The target is the small ribosomal subunit protein bS18 from Actinomycetes, a component of the bacterial 30S subunit; the sequence here may be one domain of it. The binder is a nanobody, a single antibody domain that reaches its target mostly through three loops, CDR1 to CDR3. Every structure, contact and change in binding below is computed, not measured, and whether any of these designs really binds is unknown.

Target sequence: MPSERRTRDRKPPRRFANPLGEADHVDYKDVDLLRRFLSEKGKIRSRRVTRITARQQRLVAAAVKNAREMALLPYPGPHSGR

Starting nanobody: EVQLVESGGGLVQPGGSLRLSCAASGRTFSILAMAWFRQAPGQEREFVAGINWNSGTTLYADSVRGRFTNSRDNSKNTLYLQMNSLRAEDTAVYYCAAIVRYQYGRGSIESYFQYWGQGTLVTVSS

The predicted pose of the binder on its target:
């Protein structure tokens, strides 16, 4: 048992916080999550906008591809995604 | 309109194999993707395996990867699920489901499927 209690009540910087934190897996079945990384036209948003790591961006891209294969998300187009 | 009919369920011993079939009929040209779901008593329905109906690309839940194989026969509009190395926790009613149009919805993955079969029971017991 630890002999002292430690508090983690410091808030992370909100301005540049990574919305995935330290996630190392992205589930293609979590369609609500994946939509947050898509533009209104259904394109995957750039890292400049998503503020996730390069590795996480590749995981999101792979999950979105799988979701599109399952017809859970549309491919990009003028009226897709909405 | 699409109709889906599952078959091939039954009683099997742990470590055994079983093959499920799902025959699609009606407006099958509209099918974009198909999937297997399962529901054990007292549990939420869960995704097992999916397939893009045109490309044949398959995806699996982590719990069945390496043990289950999803495949199709284009000439018969039939989806198959080969289940190997069966375990007691695979006991469930297995449902076939289809997506025929994209939906702009929210919620769990099963809410995106428009057509469902009546289910076929798989029991894995010694």
């Amino acid at each position: 048992m630890p002999s002292e209690r430690r508090t983690r009540d410091r808030k992370p910087p909100r301005r540049f916080a990574n919305p995935l934190g330290e996630a190392d897996h992205v589930d293609y079945k979590d369609v609500d999550l994946l939509r947050r990384f898509l533009s209104e036209k259904g394109k995957i948003r750039s890292r400049r906008v998503t503020r996730i790591t390069a590795r996480q961006q590749r995981l999101v891209a792979a999950a979105v591809k799988n979701a599109r294969e399952m017809a859970l998300l549309p491919y990009p187009g003028p009226h897709s995604g909405r | 309109e699409v109709q889906l009919v599952e078959s091939g369920g039954g009683l099997v011993q742990p470590g055994g194999s079983l093959r499920l079939s799902c025959a699609a009929s009606g407006r099958t040209f509209s099918i974009l993707a198909m999937a297997w779901f399962r529901q054990a008593p007292g549990q939420e329905r869960e995704f097992v395996a999916g397939i893009n109906w045109n490309s044949g690309t398959t995806l699996y839940a982590d719990s069945v990867r390496g043990r289950f194989t999803n495949s199709r026969d284009n000439s018969k509009n039939t989806l198959y699920l080969q289940m190997n190395s069966l375990r007691a926790e695979d006991t469930a009613v297995y449902y076939c489901a289809a997506i025929v149009r994209y939906q702009y919805g929210r919620g769990s993955i099963e809410s995106y499927f428009q057509y469902w079969g009546q289910g076929t029971l798989v029991t894995v017991s010694s």

Residues are numbered sequentially along each chain as shown. The site on the target combines helix residues (V31, D32, R35, N66, E69, M70) with loop residues (Y28, K29, A71, L72, L73, P74). It therefore offers a greasy patch around M70 to P74, with acidic D32 and E69 and basic K29 and R35 nearby. In the starting model, CDR1 sits over M70 and A71, CDR2 over E69 and its neighbors, and CDR3 over the rest. Each candidate below is compared with the parent sequence, meaning the best design so far.

## Candidate 1: Y102F, Y104E

Both substitutions are in CDR3. In the parent sequence, Y102 lies against target residues L73 and P74, while Y104 only grazes R35. The Y102F, Y104E variant binds the target about equally, by prediction, and the parent sequence stays. F102 keeps L73 and P74 and also reaches A71 and G81; E104 has no lasting contact. Probably the aromatic ring matters more than the hydroxyl in this pose.

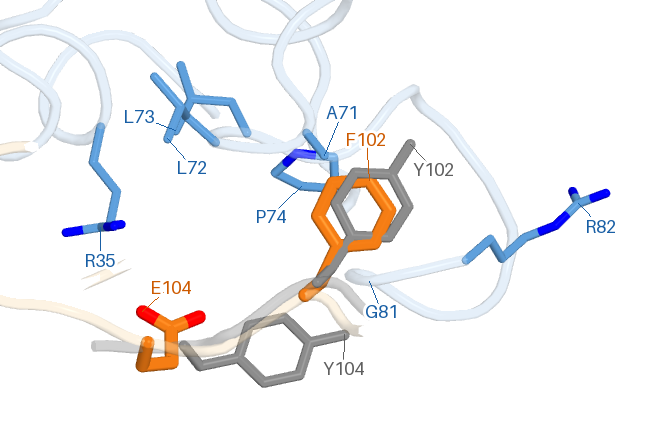
Y102F and Y104E near target residues R35, A71, L72, L73 and P74, with the old side chains gray, the new ones orange and the target blue. These views use one predicted model apiece and draw its polar contacts as dashes; only those that persist from model to model count as bonds in the text.

## Candidate 2: N52S

N52 in CDR2 hydrogen-bonds to E69 of the target, both to its side chain and to its backbone. Probably, N52S leaves the binder binding the target just as tightly, so the parent sequence is unchanged. S52 keeps the bond to the E69 backbone and rests against that residue. A small polar side chain seems to be enough here.

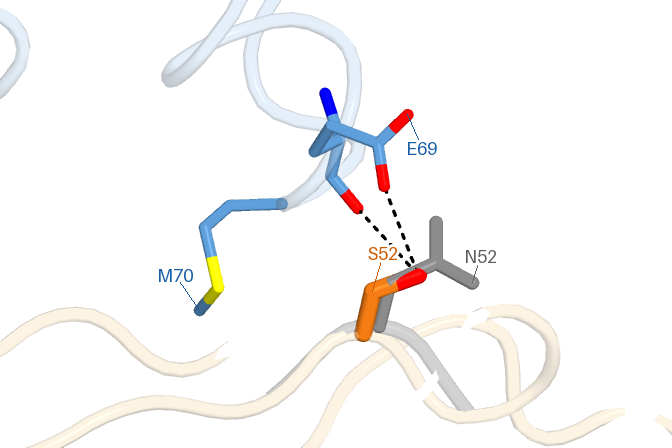
N52S beside target residues E69 and M70.

## Candidate 3: F113L

F113, late in CDR3, has no lasting contact with the target. With F113L, the predicted affinity of the binder for the target falls sharply, and the substitution is dropped. The model no longer places L113 reliably, so its contacts can't be read. Since F113 hardly meets the target, the contacts don't explain the loss; a role in supporting the loop is possible.

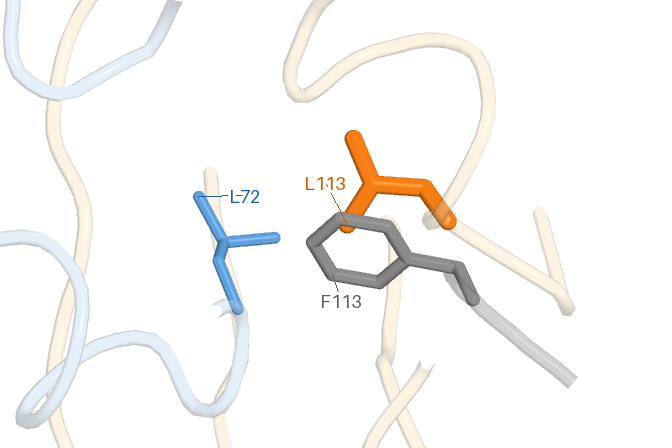
F113L, with target residue L72 the nearest one drawn.

## Candidate 4: T57F

T57 in CDR2 hydrogen-bonds to E69 and lies against it. Assessed T57F; the binder is predicted to outperform the running best, and T57F is carried forward. F57 still lies against E69 but has no hydrogen bond to it, and the bond from the binder's S55 to E69 disappears too. The larger aromatic surface probably makes up for the lost polar contacts.

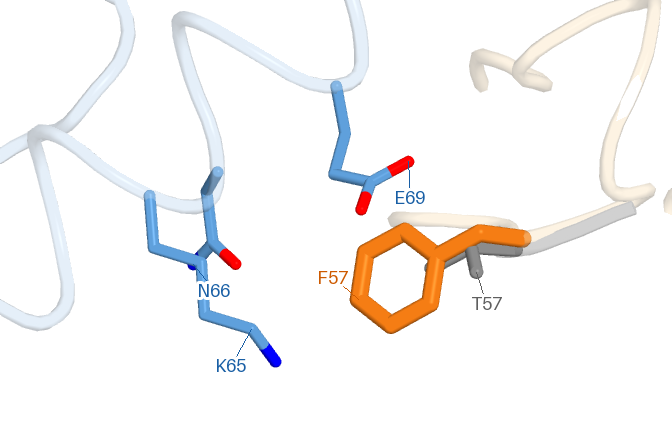
T57F beside target residues K65, N66 and E69.

## Candidate 5: Y104D, R106S

With F57 in place, Y104 now rests against R35 of the target, while R106 comes only marginally close to D32. The Y104D, R106S variant binds the target about equally, by prediction, and the parent sequence stays. D104 just reaches R35, and S106 is as marginal as R106 was. Aspartate's charge is opposite to that of R35, but with so little contact it probably adds nothing.

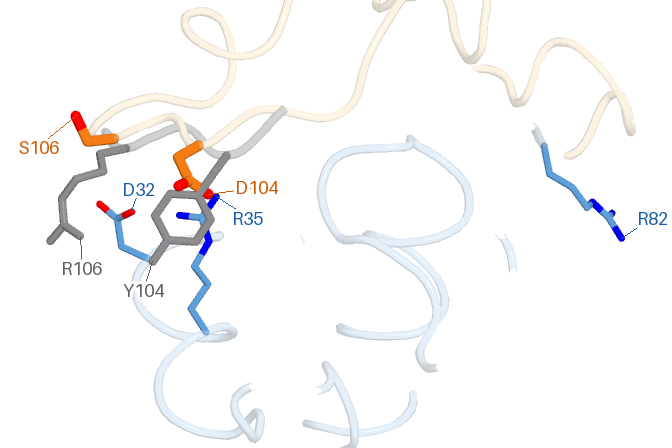
Y104D and R106S near target residues D32, R35 and R82.

## Candidate 6: L32Q, A33T

These neighbors are in CDR1: L32 rests on A71 of the target and A33 on M70. Probably, L32Q and A33T together leave the binder binding the target more tightly, and both are carried forward. Q32 still covers A71. T33 still covers M70 and adds a side-chain hydrogen bond to its backbone. That new bond is a likely contributor, though the two substitutions are not tested apart.

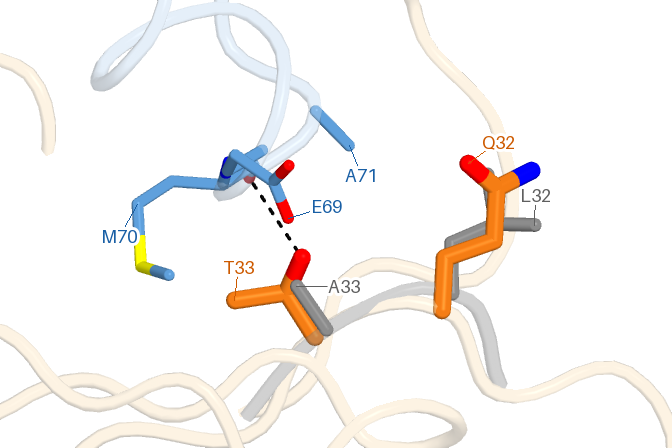
L32Q and A33T beside target residues E69, M70 and A71.

## Candidate 7: Y102W

In the current parent sequence, Y102 hydrogen-bonds to R35 and lies against L72, L73 and P74. With Y102W, the predicted affinity of the binder for the target falls, and the parent sequence stays. W102 covers the same three residues and hydrogen-bonds to the L72 backbone, but the bond to R35 is gone, as is Q32's contact with A71. The bulkier ring probably fits less well here.

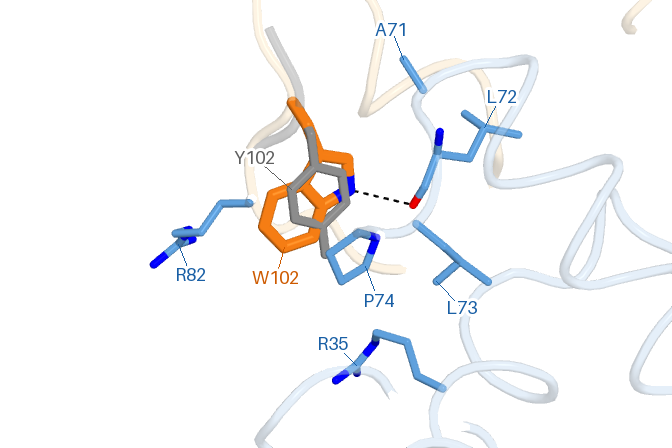
Y102W among target residues R35, A71, L72, L73 and P74.

## Candidate 8: G105A

G105 in CDR3 forms a hydrogen bond from its backbone to R35 of the target. Assessed G105A; the binder is predicted to perform like the running best, which remains the parent sequence. A105 only brushes D32 and R35, and Q32 loses its contact with A71. Predicted binding probably depends little on either lost contact.

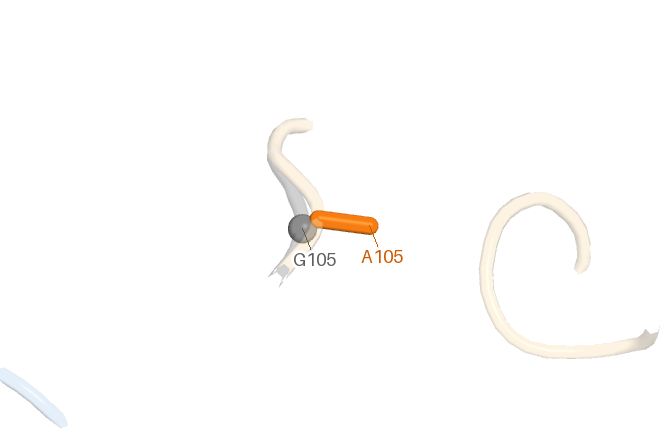
G105A, with no target residue close enough to be drawn.

## Candidate 9: F57N

F57, carried since T57F, lies against E69 of the target. The F57N variant binds the target worse, by prediction, and F57 stays. N57 hydrogen-bonds to E69 in place of the aromatic contact. As with threonine at this position, a polar bond to E69 probably doesn't match what the ring provides.

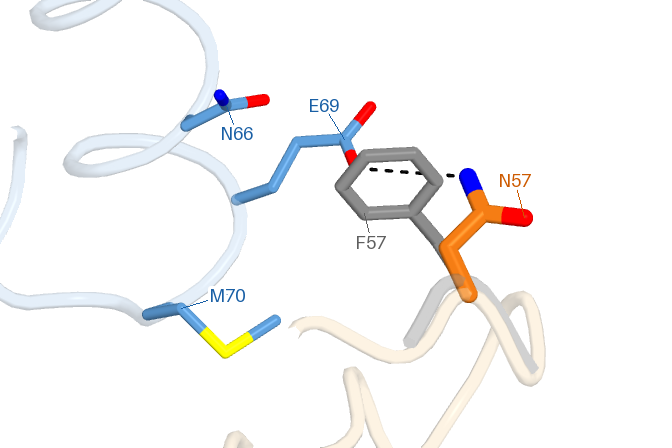
F57N beside target residues N66, E69 and M70.

## Candidate 10: G50S

G50, at the start of CDR2, has no side chain and sits at the edge of contact with M70. Probably, G50S leaves the binder binding the target less tightly, and glycine is kept. S50 touches M70 more fully, yet the extra contact brings no predicted benefit. Added bulk in a tight spot is a plausible cause.

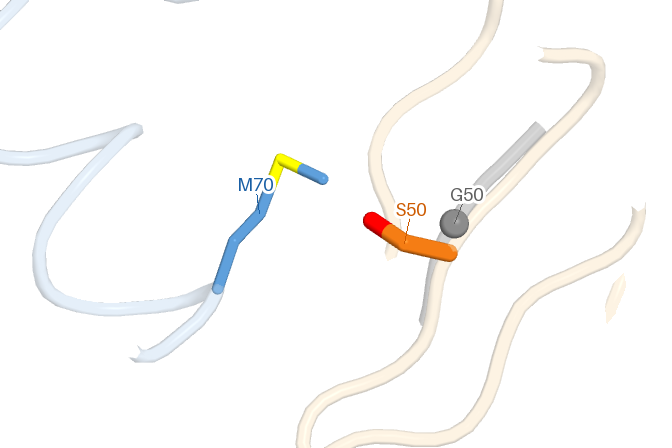
G50S beside target residue M70.

## Candidate 11: Y102F, Y104L, G107S

All three are in CDR3. Y102 hydrogen-bonds to R35 and covers L72, L73 and P74; Y104 rests against R35; the backbone of G107 hydrogen-bonds to D32. With Y102F, Y104L and G107S, the predicted affinity of the binder for the target falls sharply, and none is kept. F102 covers A71, L73 and P74, L104 turns to P74, and S107 only skims D32. The hydrogen bonds from G105 and Y112 to R35 vanish as well, as does Q32's contact with A71. Losing so many polar contacts at once probably hurts, but no single substitution can be blamed.

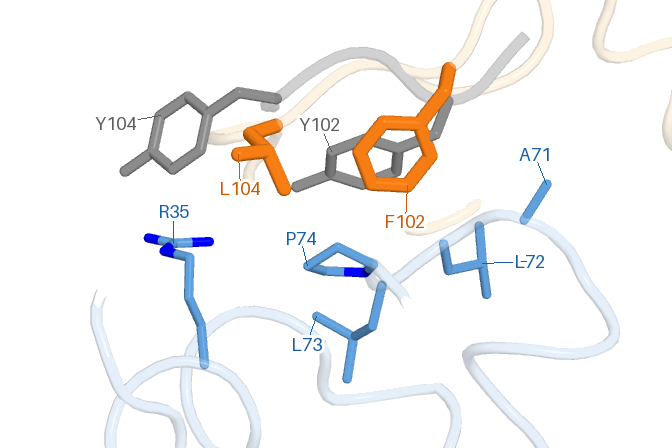
Y102F and Y104L near target residues R35, A71, L72, L73 and P74.

## Candidate 12: N52R, L59T, I109D

N52 hydrogen-bonds to E69, L59 in CDR2 covers Y28, N66 and M70, and I109 in CDR3 covers K29 and L72. Assessed N52R, L59T and I109D; the binder is predicted to fall far short of the running best, so the parent sequence stays. The model finds no dependable placement for the new side chains. Two greasy residues become polar or charged, which probably costs contact with the target's own greasy surface, though the three effects can't be separated.

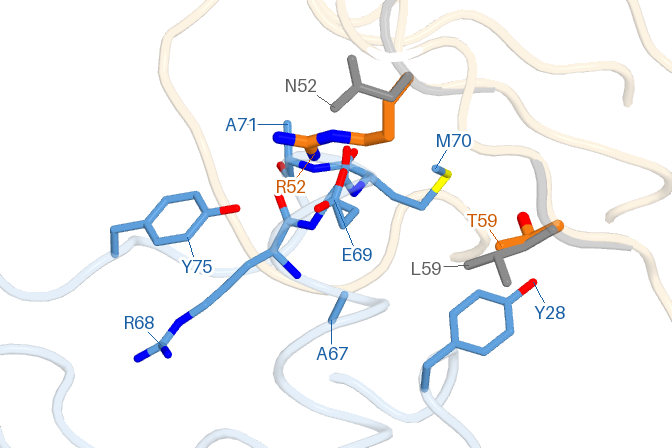
N52R and L59T, laid onto the earlier design's pose, near target residues Y28, E69, M70 and A71.

## Candidate 13: N52K, Y102N

N52 bonds to E69 as before, and Y102 joins R35 to the L72, L73 and P74 patch. The N52K, Y102N variant binds the target worse, by prediction, and neither substitution is kept. K52 forms a salt bridge with E69, and F57 gains contact with M70. N102, however, touches only A71, and contacts from Q32 and G105 are lost. The small, polar N102 probably gives up more than the salt bridge returns, though the pair is not split.

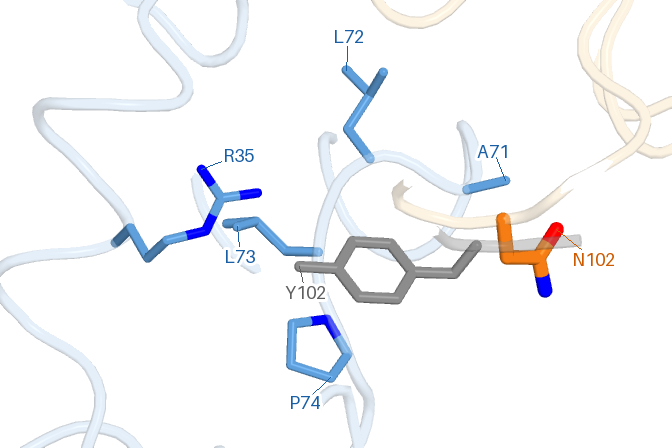
Y102N near target residues R35, A71, L72, L73 and P74.

## Candidate 14: Y104R, G105A, R106A

Y104 rests against R35 of the target, G105 hydrogen-bonds to R35 through its backbone, and R106 is marginally close to D32. Probably, Y104R, G105A and R106A together leave the binder binding the target more tightly, and all three are carried forward. R104 lies against R35 despite the like charge, A105 and A106 make only slight contact, and Q32 loses its hold on A71. The contacts don't explain the gain. G105A alone is neutral in candidate 8, so the source is more likely Y104R, R106A or the combination.

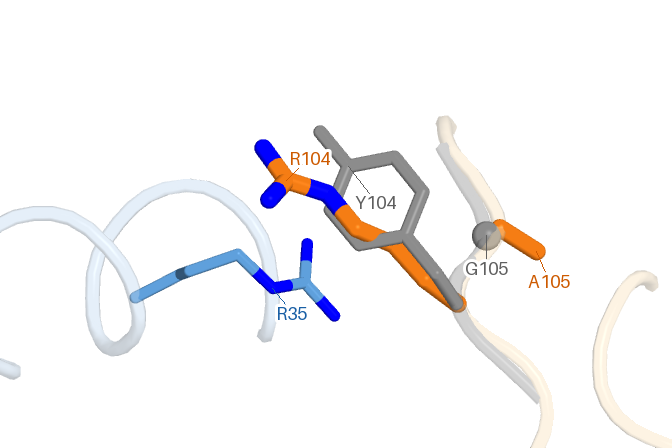
Y104R and G105A beside target residue R35.

## Candidate 15: L59H, Y112I

L59 covers Y28, N66 and M70, while Y112 in CDR3 covers V31 and L72 and hydrogen-bonds to R35. With L59H and Y112I, the predicted affinity of the binder for the target falls sharply, and the parent sequence stays. Neither new side chain has a trustworthy position in the model. Histidine is more polar than leucine, and isoleucine can't replace tyrosine's hydrogen bond, so either change could contribute.

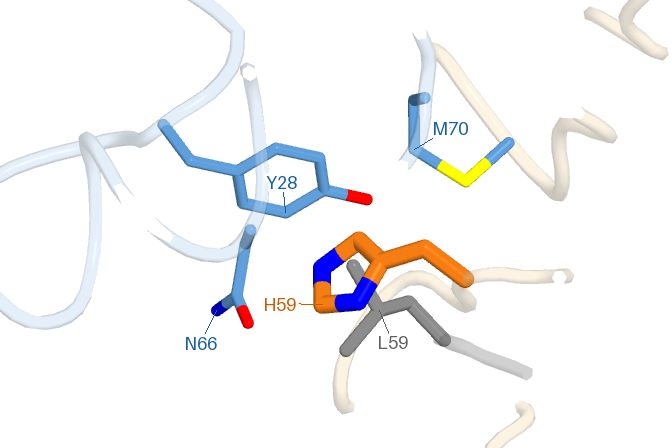
L59H beside target residues Y28, N66 and M70.

## Candidate 16: I99V, F113Y

I99 in CDR3 rests on A71 of the target, and F113 just reaches L72. Assessed I99V and F113Y; the binder is predicted to fall far below the running best, and both are dropped. V99 still rests on A71, and Y113 grazes M70 instead. T33's bond shifts from the M70 backbone to that of E69, while G107 loses D32 and Y112 loses V31. These shifts suggest a disturbed CDR3, but the contacts don't show which substitution causes it.

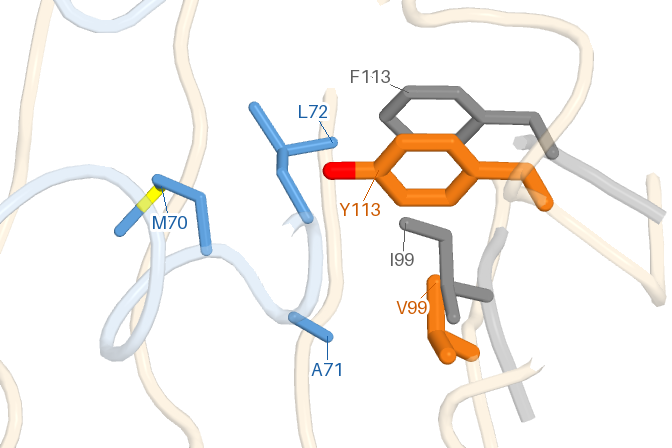
I99V and F113Y near target residues M70, A71 and L72.

## Candidate 17: R104Y, Y112R

R104 lies against R35 of the target, and Y112 covers V31 and L72 while hydrogen-bonding to R35. The R104Y, Y112R variant binds the target far worse, by prediction, and the parent sequence stays. Y104 still rests against R35. R112 keeps V31 and L72 and forms a salt bridge with D32, but the bond to R35 is gone. Replacing that bond with a second positive charge near R35 is probably unfavorable, though R104Y may also contribute.

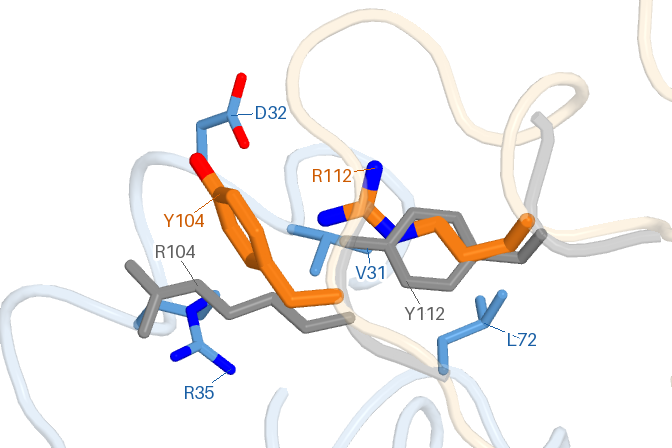
R104Y and Y112R near target residues V31, D32, R35 and L72.

## Candidate 18: Q32K, R104Y

Q32 now only skims A71 of the target, and R104 lies against R35. Probably, Q32K and R104Y together leave the binder binding the target less tightly, and neither is kept. K32 covers A71 more fully and Y104 stays against R35, but Y112 loses V31. The contacts give no clear reason, and the two effects are not separated.

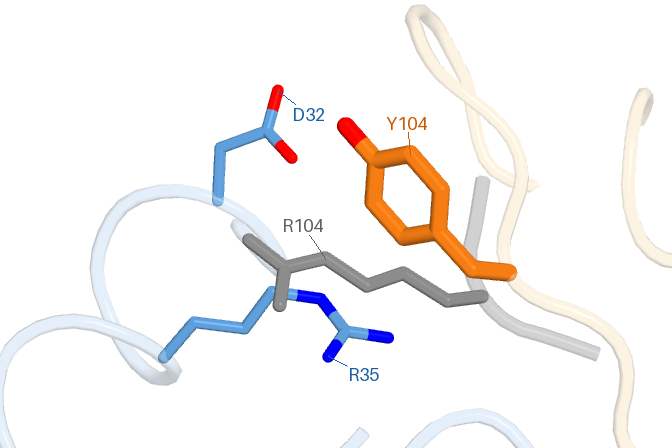
R104Y beside target residues D32 and R35.

## Final design

The best design overall is the product of candidates 4, 6 and 14. It carries T57F, L32Q, A33T, Y104R, G105A and R106A, and its predicted binding is far better than that of the starting nanobody.

EVQLVESGGGLVQPGGSLRLSCAASGRTFSIQTMAWFRQAPGQEREFVAGINWNSGFTLYADSVRGRFTNSRDNSKNTLYLQMNSLRAEDTAVYYCAAIVRYQRAAGSIESYFQYWGQGTLVTVSS

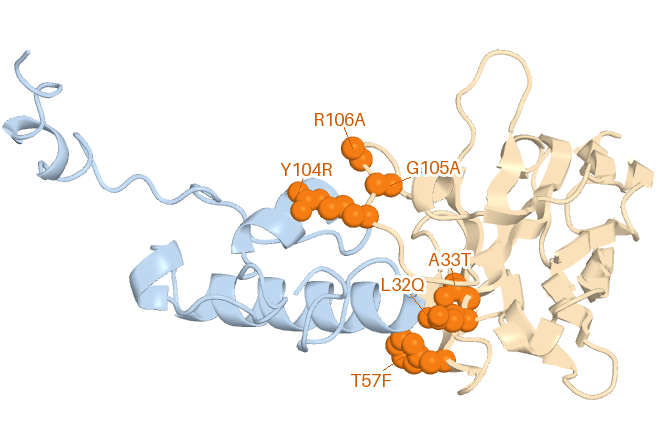
The whole final complex, target pale blue and binder pale orange, with the side chains that differ from the start as orange spheres.

## What this target wants from a binder

The predictions favor an aromatic residue at 57, against E69: phenylalanine beats both threonine and asparagine in single substitutions. They favor tyrosine at 102, whose ring covers L72 to P74 while its hydroxyl can reach R35. Tryptophan alone is worse there; phenylalanine is tolerated in one pair but appears in a failing triple. Tyrosine also looks best at 112, although both replacements are tested only in pairs.

Greasy side chains suit 59 and 109, over Y28, M70, K29 and L72, with the caution that their polar replacements always come in combinations. At 52, a small polar residue that bonds to E69 suffices; lysine and arginine appear only in losing combinations. In CDR1, glutamine at 32 with threonine at 33 is favored as a pair.

At 104, arginine belongs to an improving triple, and both pairs that revert it are predicted to be worse, but its contacts don't explain why. Position 105 accepts glycine or alanine, and 106 tolerates small residues.

What to avoid is added bulk at G50, any tested change at F113, and the assumption that a new salt bridge pays for lost aromatic contacts or hydrogen bonds.